Nanobody variants against a clostridial ribose 5-phosphate isomerase

The target is a ribose 5-phosphate isomerase from Clostridia, or possibly one domain of it.

Target sequence: MEYKDLKRYQYEKIIQILCQYNNIDENDIIPLLKDKECKYLLLLLLKSNKCTDEIILEEIMPSKTKTSIKYNFKKAEEKLYVNKDFREKYFEIQKIIKEII

Starting nanobody (VHH): QVQLVESGGGMVQPGGSLRLSCAASGFTLRFSDMAWVRRAPGKGPEWVSTILYILGITYYADSVKGRFTISRDNAKNTLYLQMNSLKPEDTALYYCARPSPMSSSPGSLDYAYWGQGTQVTVSS

Folding the sequences together gives this model.
Amino acid sequence: MEYKDLKRYQYEKIIQILCQYNNIDENDIIPLLKDKECKYLLLLLLKSNKCTDEIILEEIMPSKTKTSIKYNFKKAEEKLYVNKDFREKYFEIQKIIKEII
Amino acid sequence: QVQLVESGGGMVQPGGSLRLSCAASGFTLRFSDMAWVRRAPGKGPEWVSTILYILGITYYADSVKGRFTISRDNAKNTLYLQMNSLKPEDTALYYCARPSPMSSSPGSLDYAYWGQGTQVTVSS
């Protein structure tokens, strides 16, 4: 497996796990990204697993600017800090990801 | 009820081509990782190719890389394997398979569903 293929594989599996956690396994990534909480979780989970390649992030989030991605990431970090339920959900999913990846 | 039905196998001379089809029912192909696996006479299963459903990433075993192409038609709920430059060592029963949700790597043989297979025979 080539390095670039392994890198994209990690993005793919994180997205699949998040979709399964939210019962979106019969839907594509578009509904996931329309839900603000799911979008914030995705950005935080990708960063926590070193999935920060801007080219790949633009492939996952088409029609989003680099500025919009950075803004949403900052809002996701703020929510993680202030919202206990969101923080608990994040850590629960991160634990699942670490056991699979 | 999940069903996978392979077709398109047959006899072909070395250097020839075949296109295998896998008609899927009971689930939406668009939202599932899919694989092709083959079993040569007297041998165990060998992973051939995988397509991942979110980003459409494809992987191939070294033995088929550059000669085989996995693809899908989501409107027809059908998976394909285009096989070019066929060799006698490609002779096998070819299965399409749906990986188990916990399968984490290409080349895994952990599949939740299998078809019945379609025979490919490459001989002079």

The site is mostly helical. It centres on the target's stretch from Asp5 to Gln20, which presents Arg8, Tyr9, Glu12, Lys13, Ile15 and Gln16. Around this lie the target's Met1, its loop from Asp25 to Asp28, and helical patches near Ile60 and Ile100. Numbering runs sequentially along each chain and follows no antibody scheme.

In the starting design, the CDR2 backbone hydrogen-bonds to target Glu12, CDR1 reaches target Lys13, Gln16 and the loop, and CDR3 meets target Met1, Tyr9 and Ile100. Every verdict on binding, like every structure here, comes from computation rather than measurement. Each round makes one change to the incumbent, the best design so far.

Round 1. Leu55Lys, in CDR2, is a large predicted loss. The leucine hydrogen-bonds to target Glu12 through its backbone, and with lysine the nanobody can no longer be placed reliably. Lysine could offer the same backbone bond, so the trouble presumably lies in its long, charged side chain.

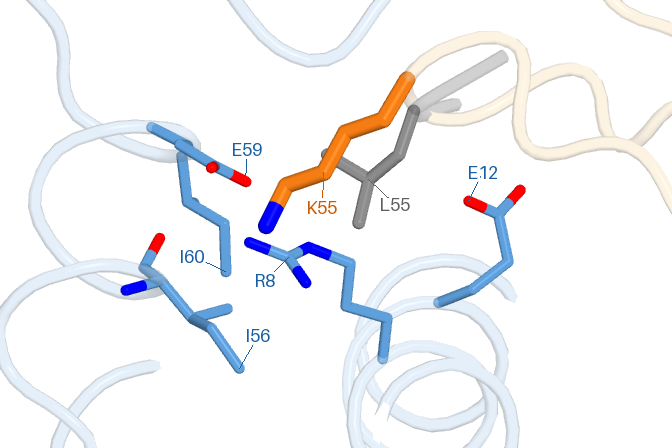
Leu55Lys laid onto the incumbent's pose, with the old side chain in gray, the new one in orange, and target residues including Arg8, Glu12 and Ile60 in blue. The close-ups each come from a single predicted structure, whose polar contacts are dashed; the description keeps to bonds found in a majority of the models.

Round 2. With Leu52Trp, also in CDR2, the nanobody is predicted to bind far worse. Leu52 rests against target Tyr9 and Glu12, while the variant finds no convincing binding mode. An indole is probably too bulky for this spot in the middle of the interface.

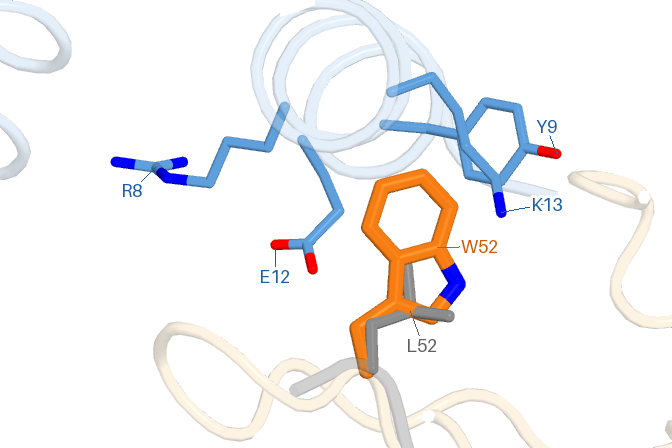
Leu52Trp laid onto the incumbent's pose, beside target Arg8, Tyr9, Glu12 and Lys13.

Round 3. Asp33Ala, in CDR1, brings a large predicted loss. The aspartate sits near the like charge of target Glu12, but it forms a salt bridge with target Lys13 and a hydrogen bond to target Gln16. Alanine's side chain can make neither, and the variant's placement is uncertain. Those bonds seem to be worth more than relief from the repulsion.

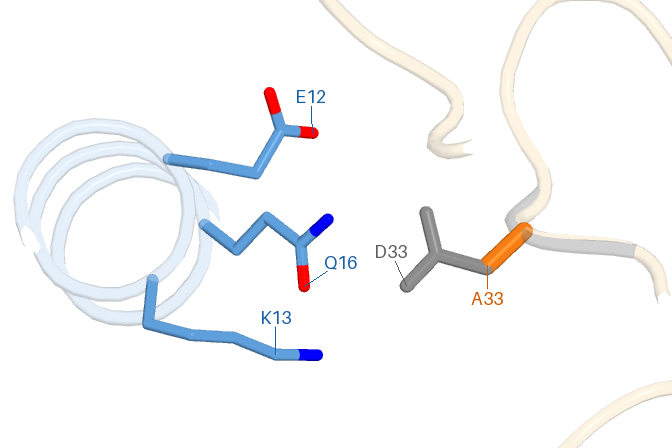
Asp33Ala superposed on the incumbent's pose, with target Glu12, Lys13 and Gln16.

Round 4. Ile57Tyr, in CDR2, gives a predicted gain and becomes the incumbent. Isoleucine lies against target Arg8, whereas tyrosine spans both Arg8 and Glu12, plausibly because a flat ring can cover the carbon stems of two charged side chains. Elsewhere, binder Leu55 picks up contact with target Ile15, and binder Arg30 gives up its salt bridge to target Asp28.

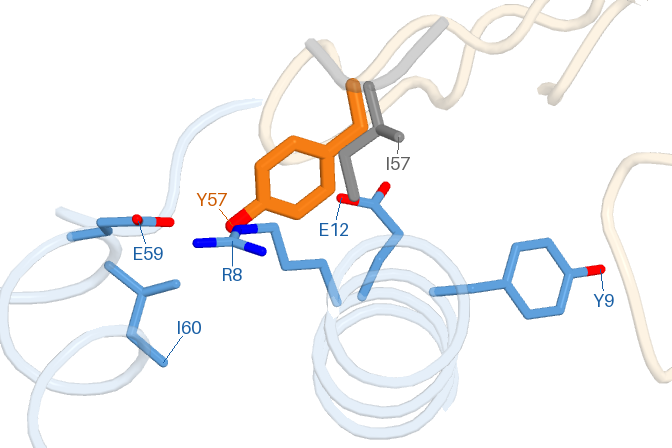
Ile57Tyr with target Arg8, Tyr9, Glu12, Glu59 and Ile60.

Round 5. The CDR3 change Ser103Tyr is a predicted loss. Both residues make a backbone hydrogen bond to target Tyr9, and the new ring also leans on that residue. The variant thus adds contact, and the contacts do not explain why it falls behind.

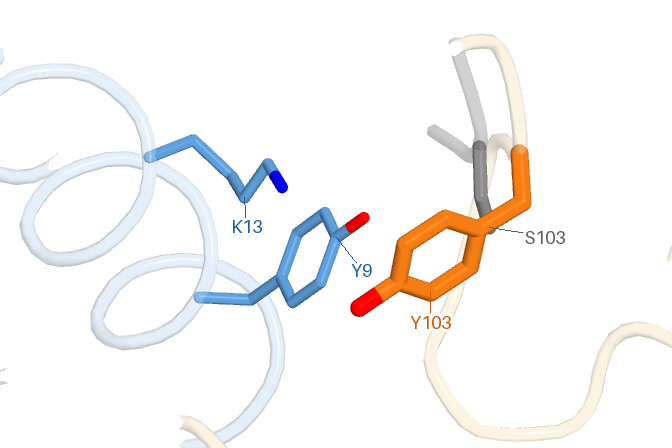
Ser103Tyr with target Tyr9 and Lys13.

Round 6. A large predicted loss follows from Pro106Ser in CDR3. Proline nestles against target Met1 and Tyr9, and with serine no dependable complex emerges. The ring likely supplies both a compact nonpolar surface and a restraint on the loop's shape.

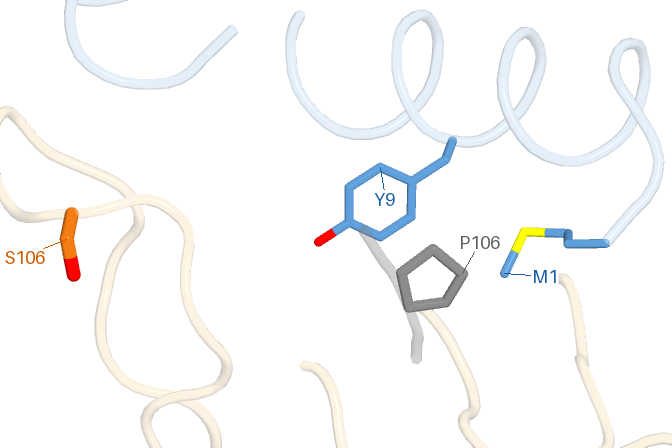
Pro106Ser laid onto the incumbent's pose, next to target Met1 and Tyr9.

Round 7. The Ser104Lys variant, altered in CDR3, is predicted to bind better, and the change is kept alongside Tyr57. Serine only grazes target Tyr9 and Ile100, while lysine lies properly against Ile100. No salt bridge appears, so the benefit may come from the reach of lysine's methylene chain.

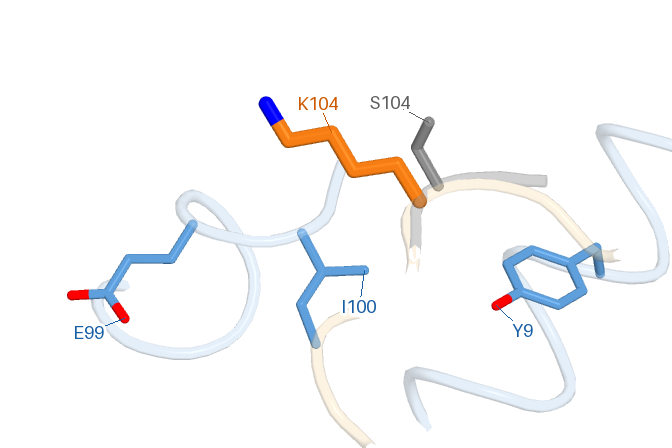
Ser104Lys with target Tyr9, Glu99 and Ile100.

Round 8. Phe31Ser, in CDR1, is a predicted gain and joins the incumbent. Phenylalanine presses on the target loop at Asp25, Glu26 and Asn27, whereas serine makes no lasting contact. Binder Tyr53 meanwhile gains a hydrogen bond to target Gln20. A bulky hydrophobic ring may be a poor partner for this polar, acidic loop, and removing it may let CDR2 settle.

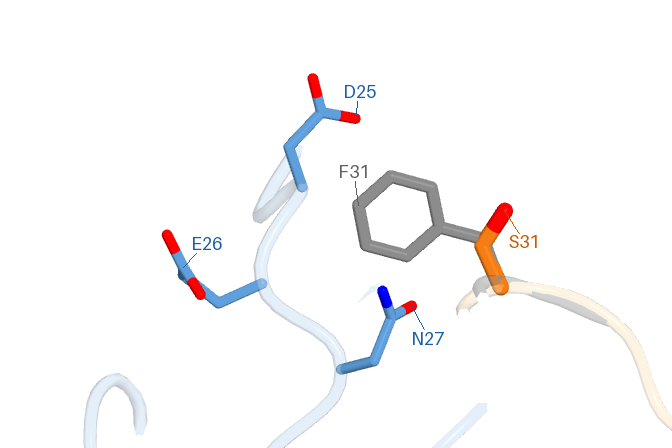
Phe31Ser with target Asp25, Glu26 and Asn27.

Round 9. With Tyr57Ala the design is predicted to bind much worse. The ring's contacts with target Arg8 and Glu12 vanish, and alanine holds on to nothing in their place. Binder Ile54 also stops packing against target Glu12 and Asp28, and binder Tyr59 loses its hydrogen bond to the backbone of target Asp5. The ring appears to help seat the rest of CDR2.

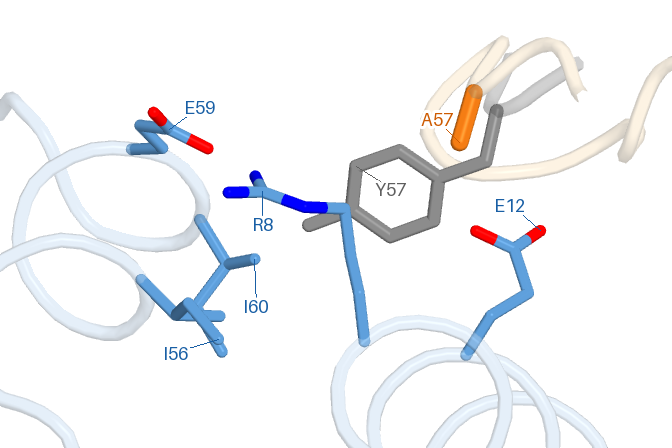
Tyr57Ala with target Arg8, Glu12, Ile56, Glu59 and Ile60.

Round 10. Gly56Ser, in CDR2, comes out as a predicted loss. Glycine just brushes target Glu12, and serine has no persistent partner. Binder Tyr53 loses its bond to target Gln20, and binder Ile54 leaves target Asn27 and Asp28. Since the cost falls on neighbours, glycine may permit a backbone turn that serine disfavors.

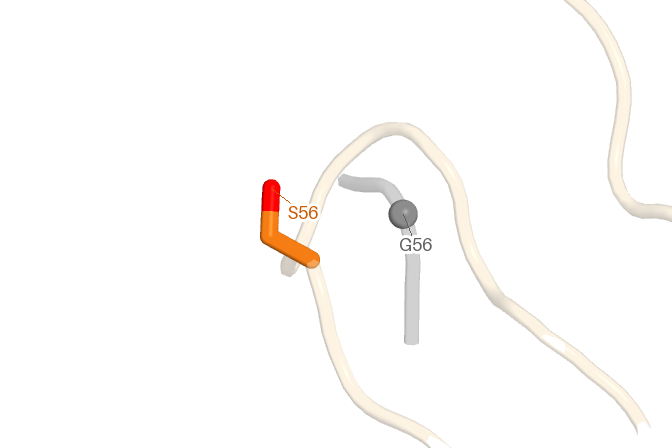
Gly56Ser, with no target residue near enough to be drawn.

Round 11. Asp33Asn produces a large predicted loss. The amide keeps the hydrogen bond to target Gln16 and removes the like charge near target Glu12, but forfeits the salt bridge to target Lys13. Binder Tyr53 also loses target Gln20, and binder Tyr57 comes off Glu12. Asparagine is nearly the same shape as aspartate, so this result, together with the alanine, points to the charge as what matters.

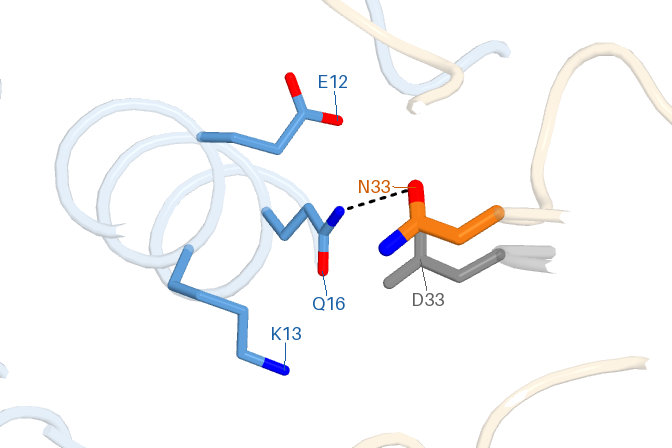
Asp33Asn with target Glu12, Lys13 and Gln16.

Round 12. The Lys104Gly variant is predicted to bind worse. Lysine's packing against target Ile100 gives way to glancing contact with target Tyr9 and Ile100, much as serine had. All three residues fit the idea that this position needs length to reach Ile100.

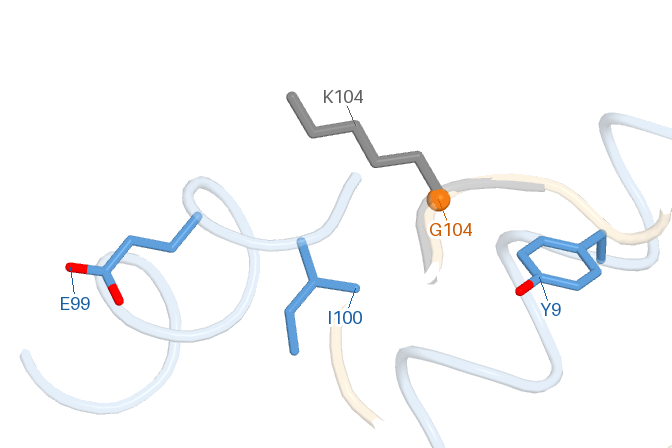
Lys104Gly with target Tyr9, Glu99 and Ile100.

Round 13. For Tyr57Asp the result is a predicted loss. Aspartate trades the ring's packing on target Arg8 and Glu12 for a salt bridge with Arg8. The bond from binder Tyr53 to target Gln20 goes, as do binder Ile54's contacts with target Asn27 and Asp28. The charge pair may compensate in part, as alanine could not, but broad packing seems to serve better.

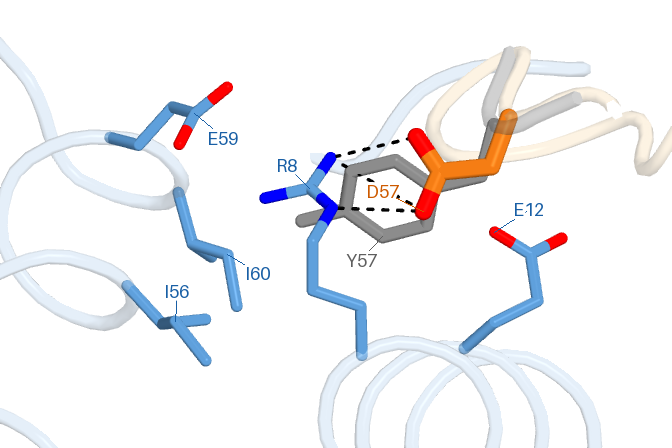
Tyr57Asp with target Arg8, Glu12, Ile56, Glu59 and Ile60.

Round 14. Ser103Tyr, now on an incumbent carrying Ser31 and Lys104, is again a predicted loss. As before, tyrosine keeps the backbone bond to target Tyr9 and adds packing there. Binder Lys104 gains a hydrogen bond to the backbone of target Glu99, while the backbone of binder Pro101 loses one to target Lys13. That exchange suggests the larger residue shifts CDR3 unhelpfully.

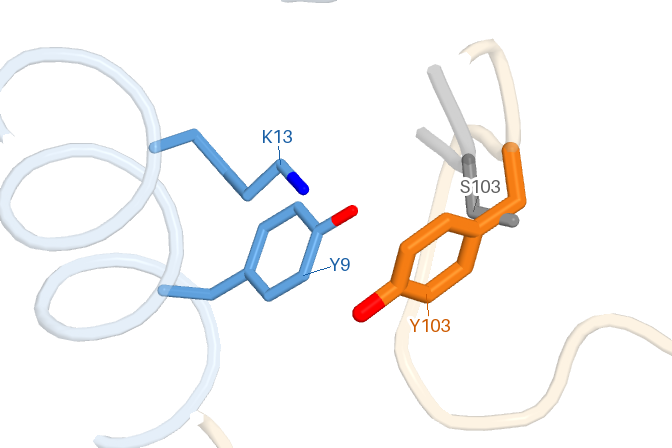
Ser103Tyr in this background, with target Tyr9 and Lys13.

Round 15. A nanobody carrying Pro106Arg is predicted to bind far worse. Arginine keeps the proline's contact with target Tyr9 but not with target Met1. Backbone hydrogen bonds also disappear, from binder Pro101 to target Lys13 and from binder Ser103 to target Tyr9. As with serine, the likely reading is that proline holds CDR3 in its binding shape.

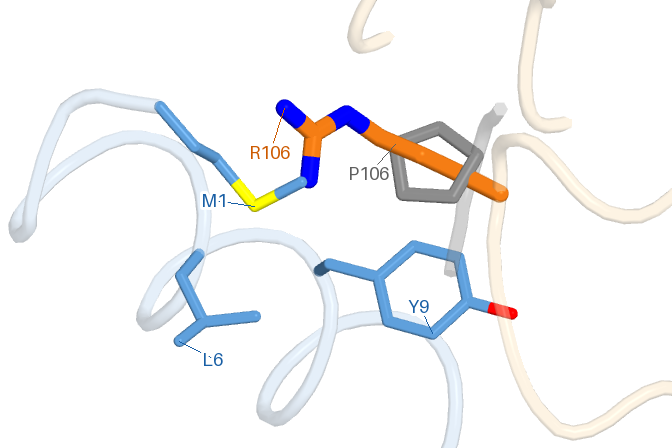
Pro106Arg with target Met1, Leu6 and Tyr9.

Round 16. Leu55Val leads to a large predicted loss. In this incumbent, leucine lies against target Glu12, Ile15 and Ile60 and bonds to Glu12 through its backbone, and the shorter valine keeps all of this except Ile15. Farther off, binder Asp33 loses its salt bridge to target Lys13 and packs against Glu12, while binder Tyr53 and Ile54 lose target Gln20 and Asn27, respectively. New contacts from binder Ser31 to target Glu26 and binder Ser103 to target Tyr9 apparently do not make up for this.

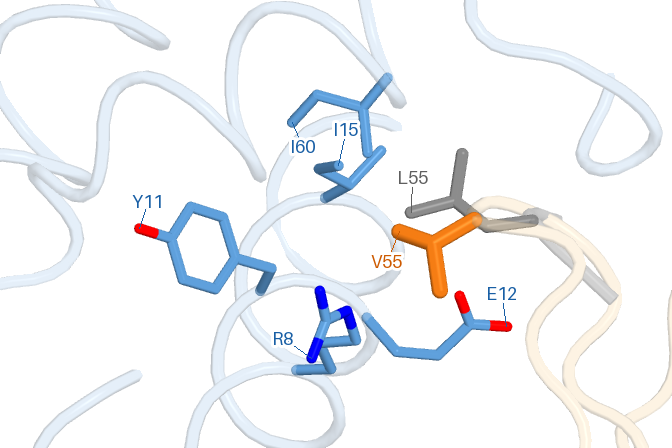
Leu55Val with target Arg8, Tyr11, Glu12, Ile15 and Ile60.

Round 17. Tyr59Arg, in CDR2, is a large predicted loss. The tyrosine covers target Met1, Asp5 and Tyr9 and hydrogen-bonds to the backbone of the latter two, whereas the arginine variant has no trustworthy placement. A positive charge near target Asp5 is seemingly no substitute for the fit of the ring and its hydroxyl.

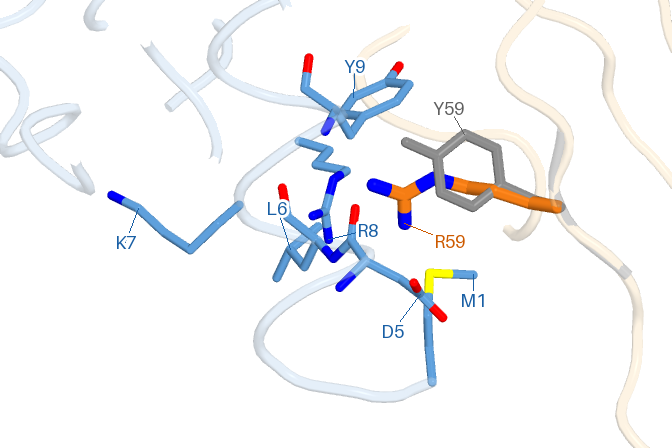
Tyr59Arg superposed on the incumbent's pose, with target residues including Met1, Asp5, Arg8 and Tyr9.

Round 18. After Leu55Gly the design is predicted to bind much worse. Glycine removes the side chain that meets target Glu12, Ile15 and Ile60, and the complex is no longer well defined. Taken with lysine and valine, this suggests a need for a nonpolar side chain of leucine's reach.

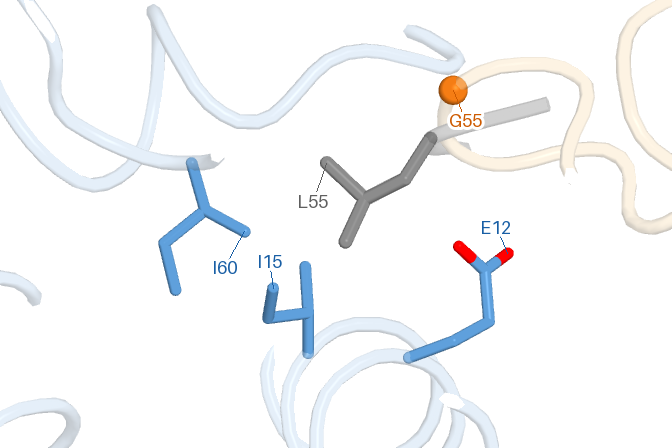
Leu55Gly laid onto the incumbent's pose, beside target Glu12, Ile15 and Ile60.

The best design of the series is the incumbent from round 8, Phe31Ser/Ile57Tyr/Ser104Lys. It is predicted to bind far better than the start, and its interface is modelled with confidence.

Final sequence: QVQLVESGGGMVQPGGSLRLSCAASGFTLRSSDMAWVRRAPGKGPEWVSTILYILGYTYYADSVKGRFTISRDNAKNTLYLQMNSLKPEDTALYYCARPSPMSKSPGSLDYAYWGQGTQVTVSS

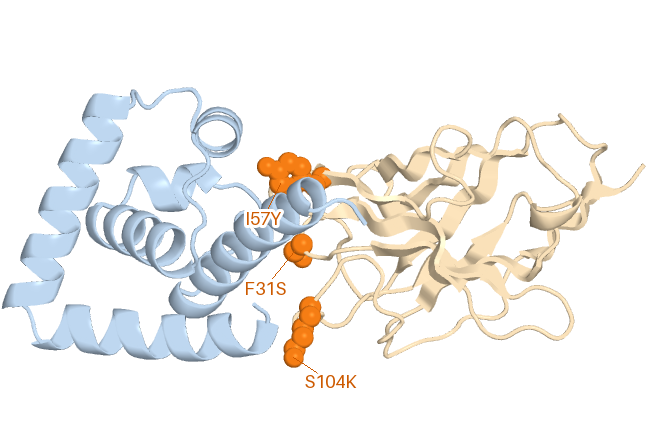
The whole final complex, with the target in pale blue, the binder in pale orange and the Phe31Ser/Ile57Tyr/Ser104Lys side chains as orange spheres.

The predictions favor a binder whose CDR2 fits closely around target Glu12, with backbone hydrogen bonds from binder positions 53 to 55. Among the residues compared, they prefer leucine at 52 against target Tyr9 and Glu12, leucine at 55 reaching target Ile15 and Ile60, and glycine at 56. They also favor tyrosine at 57, across target Arg8 and Glu12, and at 59, over target Met1, Asp5 and Tyr9. In CDR1 they favor a negative charge at 33 to pair with target Lys13, and a small polar residue at 31 beside the acidic loop. In CDR3 the preference is for a small residue at 103, a long side chain at 104 to reach target Ile100, and proline at 106.

They argue against aromatic bulk at binder positions 31, 52 and 103, against neutralizing Asp33, against shortening or charging Leu55, and against giving up the glycine and proline that appear to shape the loops. Although the site is rich in charges, they also disfavor trading the binder's well-packed Tyr57 or Tyr59 for a complementary charge.